The starting design is an antibody Fv that sits over the C-terminal tail of its target, the molybdopterin synthase sulfur carrier subunit of jawed vertebrates. All structures and binding outcomes here come from computation, and none from experiment.

Target sequence: MCWCVSVLYFARSAELAGLRCETLSVPREITSLQLWEEIVKVHPRLAVIRDQVVFAVRQEYVLLGDQVLVLQPGDEVAIIPPISGG

Starting design: VH: QVQLQQSGPRLVRPSQTLSLTCAISGDSISSSMTIWSWIRQSPSRGLEWLGRTLYFGISRNDYAVSVKSRITVNPDTSRNQFTLQLNSVTPEDTALYYCARVDYEDYDDGTEDHYWGQGTLVTVSS VL: QSALTQPASVSGSPGQSITISCTGTSSDVGLFDYVSWYQQHPDKAPKVLLYEVSKRASGVSSRFSGSKSGNTASLTISGLQAEDQADYHCSSSYTIFARVFGGGTKLTVL

Computed backbone of the complex, before any changes:
């Protein structure tokens, strides 16, 4: 089963994706790493920051890995890179 | 134009809590692409990152391991400011304390704009 | 505590190029492309020069450039000028959520 979710990009991830927000169709249950791989298929330039990002979903940060995400329609997934400044 | 103005006591006694405030003009602390940080500087340790408050669509506070058990950074959107609290201070906490902000432009190039407060020299002494 | 190693001092003559190194580990400078450089004149707050290894902050001269190779980031100042005499600090991501500074480098213009 697939759901439409919003993917939000910030800072370096927005630069590499070329936009700040888009809707993707993804499986209802998906690991965080699998979700990353689906996003990289759409935005290949994001591959260079794979080891430097984390997802933010429903007000919680999720590391890329084998964690299963149970997504709902209209969920937002933010791609958070580390901060250069600050 | 963003400006950061720091305030707080300059002398704190050992074992007490150090509290500093950073007031912001020209922007809101709740901006979704903004990072607010505290950094201190001493002759013995140089610049030392202490912690931050982030707004990237959601909020998060992050703290340096060396002070994590003693530190709190609090945004106050009603007063457009954020604070540092450092508990149980010792003379080794004597330093020049800075607040800092990083903004990201709304465009997709990831450009960062950096701002620093004027600094507050805090002495921890009996 | 300084997790990043910078030379304590560097000197150069007006018009020359100099390079300041910032060496970390494979877990910070080597892993993350989030190295920043700051210039600090006496009794002033630090001012950002570069972020993301090589991006110049707004208003910063193209005489300042940055690069990274392995676990070492470098700041290069070309066409050295008297006003470049200052302390220079590097900073890097240490984890996704934390940062660390280098010990600082005093640049003297002779």
């Amino acid at each position: 089963m697939c759901w439409c979710v919003s993917v939000l990009y910030f800072a370096r991830s927005a630069e590499l994706a070329g936009l700040r927000c888009e809707t993707l169709s993804v499986p209802r249950e998906i690991t965080s790493l699998q979700l990353w791989e689906e996003i990289v298929k759409v935005h290949p330039r994001l591959a260079v920051i794979r080891d430097q990002v984390v997802f933010a979903v429903r007000q919680e940060y999720v590391l890329l890995g084998d964690q299963v995400l149970v997504l709902q329609p209209g969920d937002e997934v933010a791609i958070i890179p580390p901060i250069s400044g600050g | 134009q963003v400006q950061l103005q720091q305030s707080g006591p300059r002398l704190v006694r050992p074992s007490q809590t150090l509290s500093l405030t950073c007031a912001i003009s020209g922007d809101s602390i709740s901006s979704s692409m903004t990072i607010w940080s505290w950094i201190r500087q001493s002759p013995s340790r140089g610049l030392e990152w202490l912690g931050r408050t982030l707004y990237f669509g959601i909020s998060r506070n992050d703290y340096a391991v060396s002070v994590k058990s003693r530190i709190t950074v609090n945004p106050d959107t009603s007063r457009n400011q954020f604070t540092l609290q450092l508990n149980s201070v010792t003379p080794e906490d004597t330093a020049l304390y800075y607040c800092a902000r990083v903004d990201y432009e709304d465009y997709d190039d990831g450009t960062e704009d950096h701002y620093w407060g004027q600094g507050t020299l805090v002495t921890v002494s009996s | 505590q300084s997790a990043l190693t910078q030379p304590a001092s560097v000197s150069g003559s007006p018009g020359q190029s100099i390079t300041i190194s910032c060496t970390g580990t494979s877990s910070d400078v080597g892993l993350f492309d989030y190295v920043s450089w700051y210039q600090q004149h006496p009794d002033k707050a630090p001012k950002v020069l570069l972020y993301e290894v090589s991006k110049r902050a707004s208003g910063v001269s193209s005489r300042f450039s940055g690069s990274k190779s392995g676990n070492t980031a470098s700041l290069t100042i070309s066409g050295l000028q008297a006003e470049d005499q200052a302390d220079y600090h590097c900073s890097s991501s240490y984890t996704i959520f934390a940062r660390v500074f280098g010990g600082g480098t005093k640049l003297t213009v002779l």

Numbering is sequential along each chain and follows no antibody scheme. Heavy Ser37, Trp49 and Val102 and light Tyr34 and Arg99 gather around the target's tail, Pro82 to Gly86. Heavy Met33 and Phe56 cover target Phe10, while light Ile96 and Phe97 rest against target Val54.

## Design 1

Q: Heavy Ile35 and light Ser93 graze target Ile83, and heavy Ser37 hydrogen-bonds to the backbone of target Gly86. What do heavy I35Y, heavy S37W and light S93P do?

A: They are predicted to weaken binding greatly, and no reliable pose emerges. The large rings may crowd the tail, or proline may distort light CDR3.

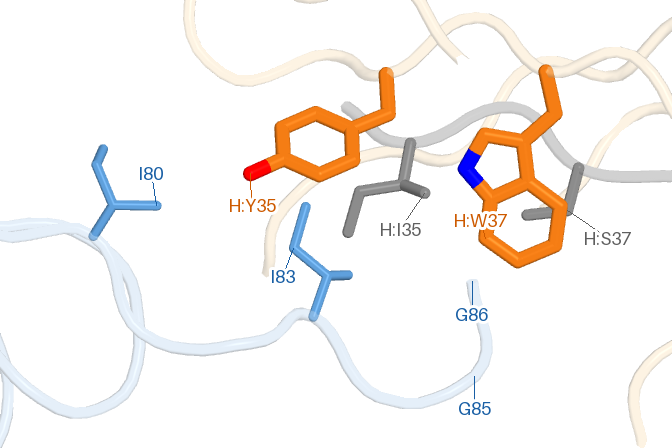
Heavy I35Y and S37W near target Ile83, Gly85 and Gly86, with old side chains gray, new ones orange and target residues blue. Here and below, any dashes link polar atoms that lie close in one sampled model; the discussion ignores those that don't recur across predictions.

## Design 2

Q: In light CDR1, the Leu31 backbone hydrogen-bonds to target Gln52, and Tyr34 lies against target Pro82 and Ile83. How do light L31N and Y34V fare?

A: This is a far poorer predicted binder, with no dependable placement. Valine plausibly cannot cover the tail as a ring does, though either change could be responsible.

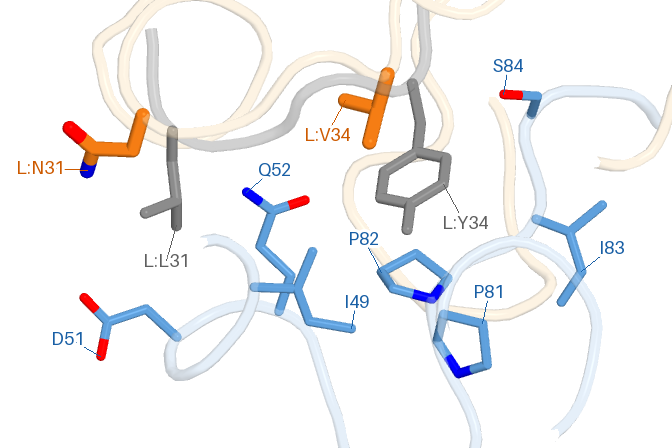
Light Y34V and L31N laid onto the earlier pose, near target Gln52, Pro82 and Ile83.

## Design 3

Q: Heavy Ile35, in CDR1, only brushes target Ile83. What follows from heavy I35T alone?

A: It is expected to hurt badly, leaving the pose uncertain. So slight a contact does not explain this; perhaps isoleucine's nonpolar bulk supports the site around the tail.

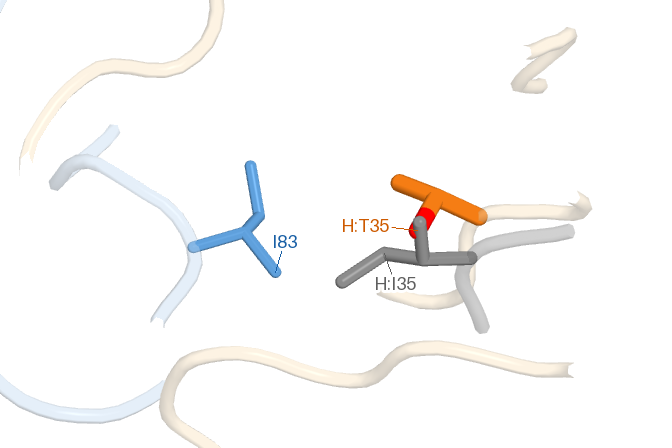
Heavy I35T laid onto the earlier pose, beside target Ile83.

## Design 4

Q: Heavy Arg60, in CDR2, leans on target Tyr61. What does heavy R60I do?

A: It is predicted to strengthen binding, and this design becomes the running best. Heavy Ile60 touches target Gln59 as well as Tyr61. Heavy Arg52 gains a hydrogen bond to that tyrosine and heavy Leu54 meets target Ile80, although heavy Asp106 loses its salt bridge to target Arg20. A compact hydrophobic side chain probably fits these strands better than a long, charged one.

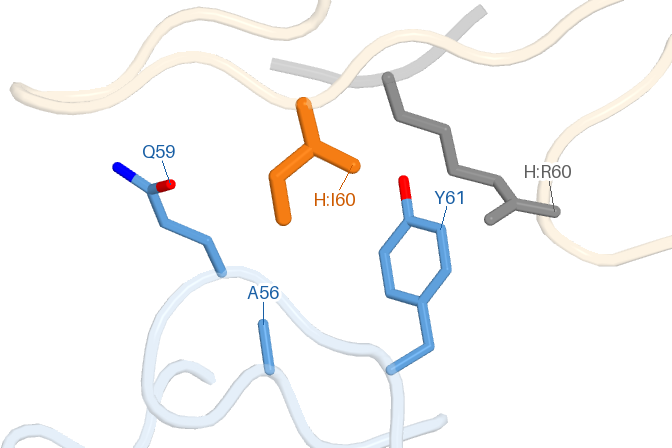
Heavy R60I with target Ala56, Gln59 and Tyr61.

## Design 5

Q: Heavy Ile60 now lies on target Gln59 and Tyr61. What about heavy I60T?

A: The result is a much poorer predicted binder without a convincing pose. Threonine keeps the branching but is smaller and polar, suggesting that nonpolar surface matters here.

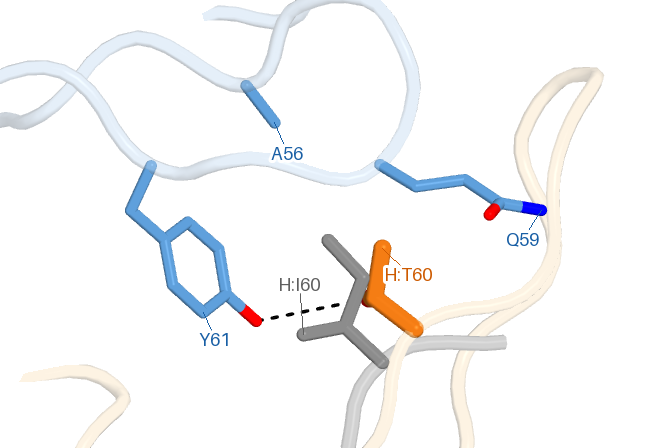
Heavy I60T with target Ala56, Gln59 and Tyr61.

## Design 6

Q: Heavy Leu54, in CDR2, contacts target Ile80, and light Tyr34 covers target Pro82 and Ile83. How do heavy L54N and light Y34F compare?

A: Together they are expected to hurt. In a shifted pose, light Phe34 keeps those contacts and adds target Ser84. Heavy Asn54 hydrogen-bonds to target Tyr61, while heavy Arg52 stops doing so. Uncovering hydrophobic target Ile80 may be the cost, but the missing tyrosine hydroxyl could also matter.

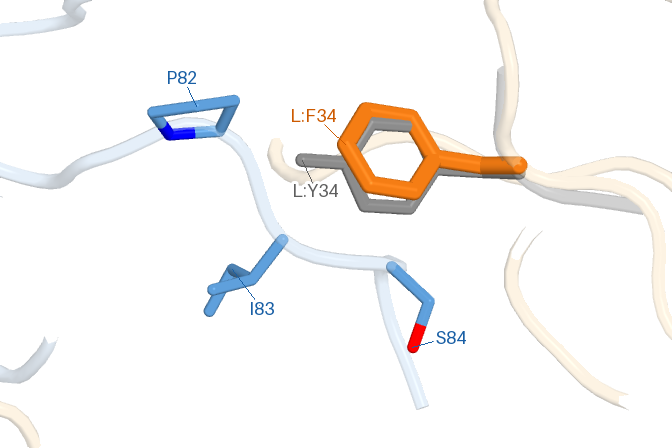
Light Y34F near target Pro82, Ile83 and Ser84, with the old binder laid onto the new pose.

## Design 7

Q: Heavy Asp108, in CDR3, skims target Arg20, and light framework Tyr51 skims target Ser84. What comes of heavy D108G with light Y51Q?

A: The pair is predicted to weaken binding. Light Gln51 settles against target Ser84, but heavy Asp106 loses a backbone hydrogen bond to target Arg20. Glycine may loosen the loop.

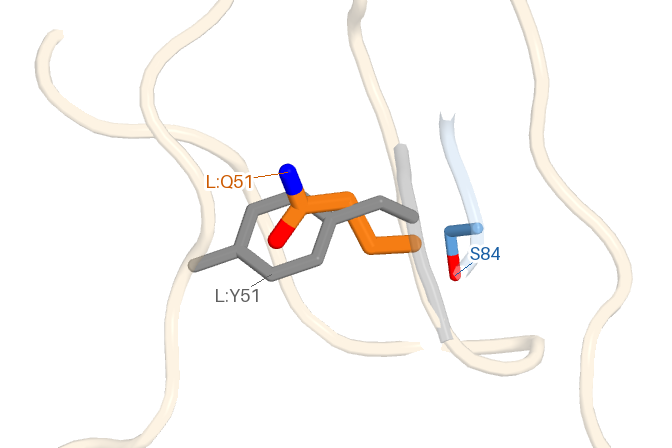
Light Y51Q beside target Ser84.

## Design 8

Q: Heavy Met33 touches target Phe10 and Ile83, heavy Gly110 just reaches target Glu15, and light Tyr34 covers target Pro82 and Ile83. What do heavy M33V, heavy G110D and light Y34Q yield?

A: They yield a poorer predicted binder. Heavy Asp110 forms a salt bridge with target Arg20 but sits near the like charge of target Glu15. Light Gln34 hydrogen-bonds to the tail's backbone, yet both it and heavy Val33 let go of target Ile83. Repulsion and lost hydrophobic contact may outweigh the new bonds.

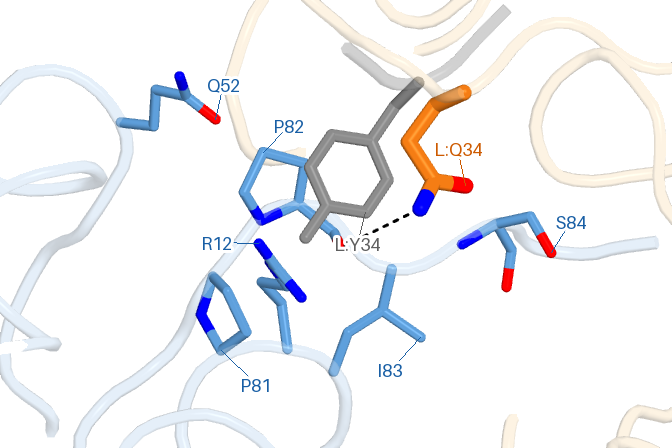
Light Y34Q with target Pro82, Ile83 and Ser84.

## Design 9

Q: Heavy Ile58 and Ile60 both contact target Gln59, and the latter also meets target Tyr61. What happens with heavy I58Y and I60Y?

A: These changes are expected to hurt. The rings keep those contacts and heavy Tyr60 adds target Ala56, but heavy Arg52 loses its hydrogen bond to target Tyr61. The added bulk may displace neighbors.

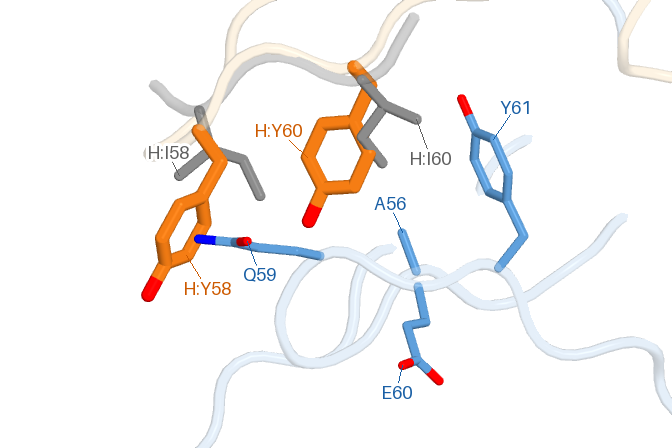
Heavy I60Y and I58Y with target Ala56, Gln59, Glu60 and Tyr61.

## Design 10

Q: Heavy Leu54 rests on target Ile80, while heavy Asp109, in CDR3, hardly reaches target Glu15. How do heavy L54M and D109W fare?

A: They are predicted to weaken binding. Heavy Trp109 spreads across a patch including target Arg12, Gln52 and Pro82, and heavy Met54 meets target Tyr61 and Ile83. However, the pose shifts and heavy Ile58 and Ile60 leave target Gln59. The new patch seems to come at the expense of heavy CDR2's fit.

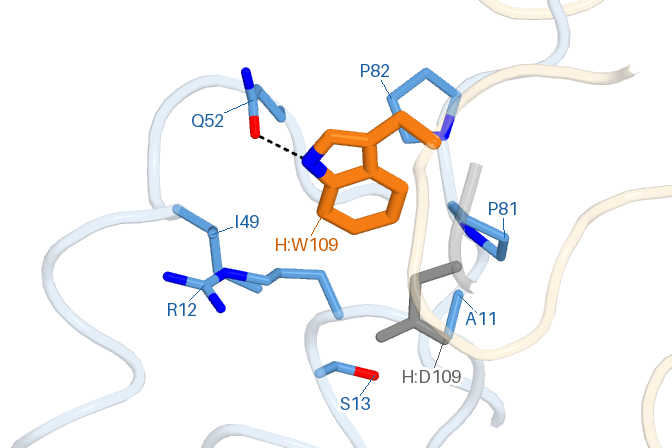
Heavy D109W near target Arg12, Gln52 and Pro82, with the old binder laid onto the new pose.

## Design 11

Q: In light CDR3, Ser93 brushes target Pro82 and Ile83, and Thr95 makes no lasting contact. What do light S93G and T95I do?

A: They give a better predicted binder, the new running best. The pose shifts, and light Ile95 nestles against target Tyr61, Ile83 and Gly85, pairing backbones with Ile83. Heavy Ile35 moves onto target Gly85 and Gly86. The new isoleucine probably fills a hydrophobic gap while light Gly93 makes room, though neither is tested alone. Heavy Arg52's bond to target Tyr61 disappears, so it seems dispensable in this pose.

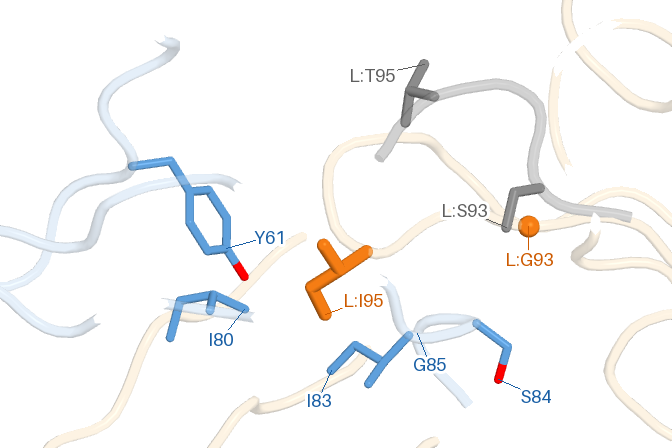
Light T95I and S93G near target Tyr61, Ile83 and Gly85, with the old binder laid onto the new pose.

## Design 12

Q: Heavy Val102, in CDR3, sits against the target's last residue, Gly86. What is the effect of heavy V102N?

A: It is expected to hurt severely, and no trustworthy pose remains. A polar amide may lack hydrogen-bond partners in the space valine fills.

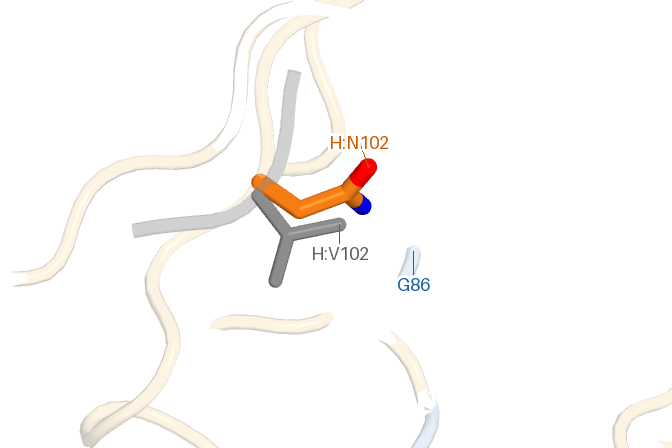
Heavy V102N laid onto the earlier pose, beside target Gly86.

## Design 13

Q: Heavy Ile35 contacts target Gly85 and Gly86, heavy Ile58 meets target Gln59, and light Ile96 covers target Val54, Tyr61 and Leu63. What about heavy I35T, heavy I58S and light I96P?

A: This design is a poorer predicted binder. Heavy Thr35 and Ser58 only graze the target, and light Pro96 retains just target Tyr61. Thinner hydrophobic contact is the likely cause, and Design 3 casts suspicion on heavy I35T.

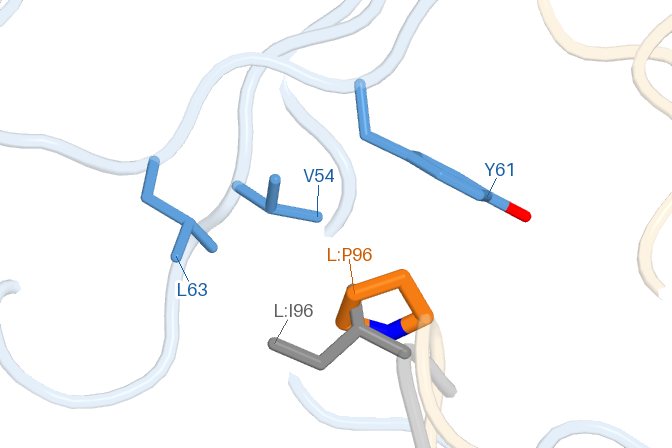
Light I96P with target Val54, Tyr61 and Leu63.

## Design 14

Q: In heavy CDR3, Tyr104 lies on target Ile83, and Glu112 skims target Ser84. What do heavy Y104S and E112R bring?

A: They are predicted to weaken binding sharply, with no clear pose. Removing the ring may expose the tail, and the charge reversal may unsettle the loop.

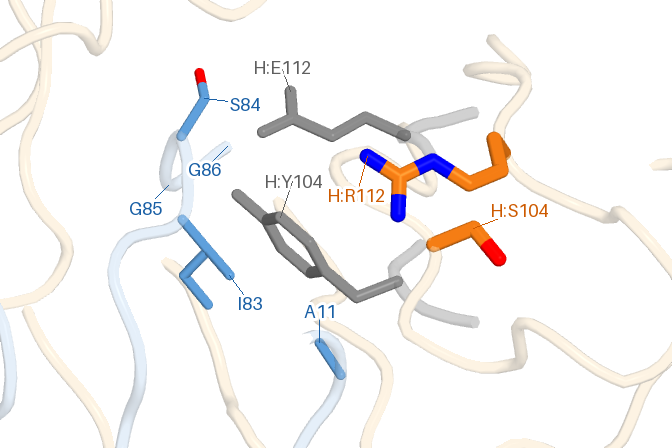
Heavy Y104S and E112R with target Ala11 and Ile83 to Gly86.

## Design 15

Q: Light Tyr94 touches target Val54 and hydrogen-bonds to the backbone of target Gln52. Heavy Ile58 still meets target Gln59, and light Ile96 target Val54, Tyr61 and Leu63. How does light Y94H fare with heavy I58S and light I96P?

A: The combination is expected to help and becomes the running best. Light His94 pairs backbones with target Ser84, light Pro96 touches target Tyr61 and Leu63, and heavy Ser58 grazes target Gln59. A closer hold on the tail may explain the gain. Compared with Design 13, this one both keeps heavy Ile35 and adds light His94, so histidine cannot take sole credit.

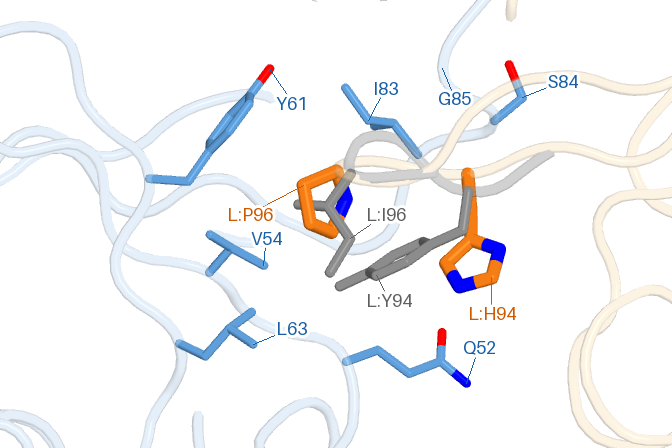
Light Y94H and I96P with target Gln52, Tyr61, Leu63 and Ser84.

## Design 16

Q: Heavy Glu105, in CDR3, scarcely touches target Ala11. What does heavy E105D do?

A: Predicted binding is about the same, and the running best stands. Heavy Asp105 keeps the charge and the marginal contact, while gains and losses elsewhere in the loop apparently cancel.

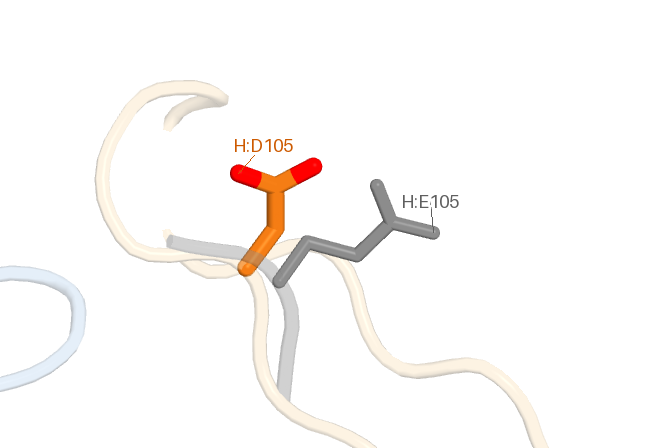
Heavy E105D, with no target residue close enough to draw.

## What this target wants

The best design overall is Design 15, a far better predicted binder than the start, with a confidently modelled interface. It carries heavy I58S and R60I and light S93G, Y94H, T95I and I96P.

Final design: VH: QVQLQQSGPRLVRPSQTLSLTCAISGDSISSSMTIWSWIRQSPSRGLEWLGRTLYFGSSINDYAVSVKSRITVNPDTSRNQFTLQLNSVTPEDTALYYCARVDYEDYDDGTEDHYWGQGTLVTVSS VL: QSALTQPASVSGSPGQSITISCTGTSSDVGLFDYVSWYQQHPDKAPKVLLYEVSKRASGVSSRFSGSKSGNTASLTISGLQAEDQADYHCSSGHIPFARVFGGGTKLTVL

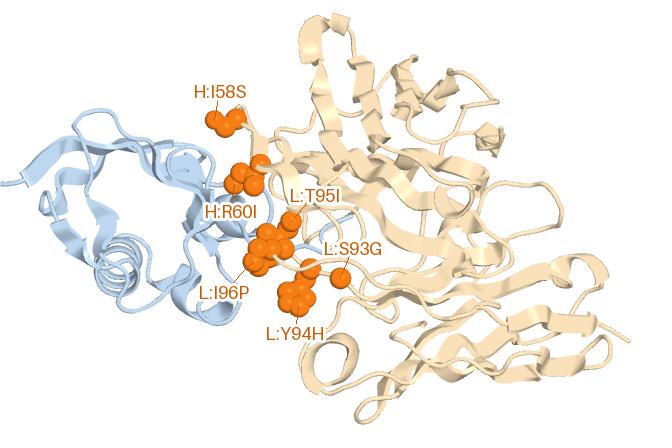
The final complex, with the target pale blue, the binder pale orange and side chains that differ from the start as orange spheres.

The predictions favor surrounding the target's tail with nonpolar side chains while hydrogen-bonding its backbone. Aliphatic heavy Ile35 and Val102 meet the terminal glycines, and aromatic heavy Tyr104 and light Tyr34 join light Ile95 around target Ile83. Hydrogen bonds come from heavy Arg52 and Tyr104, light Arg99, and the backbones of light His94 and Ile95.

Around target Tyr61 and Ile80, they favor medium-sized hydrophobic residues at heavy 54 and 60, with heavy Met33 and Phe56 covering target Phe10.

The clearest things to avoid are small polar residues at heavy 35, 60 and 102, each expected to hurt greatly on its own. Combined changes also argue, less directly, against crowding the tail or heavy CDR2 with new rings, removing the rings already on the tail, and placing an acid beside target Glu15. Extra contacts alone do not ensure a better predicted binder.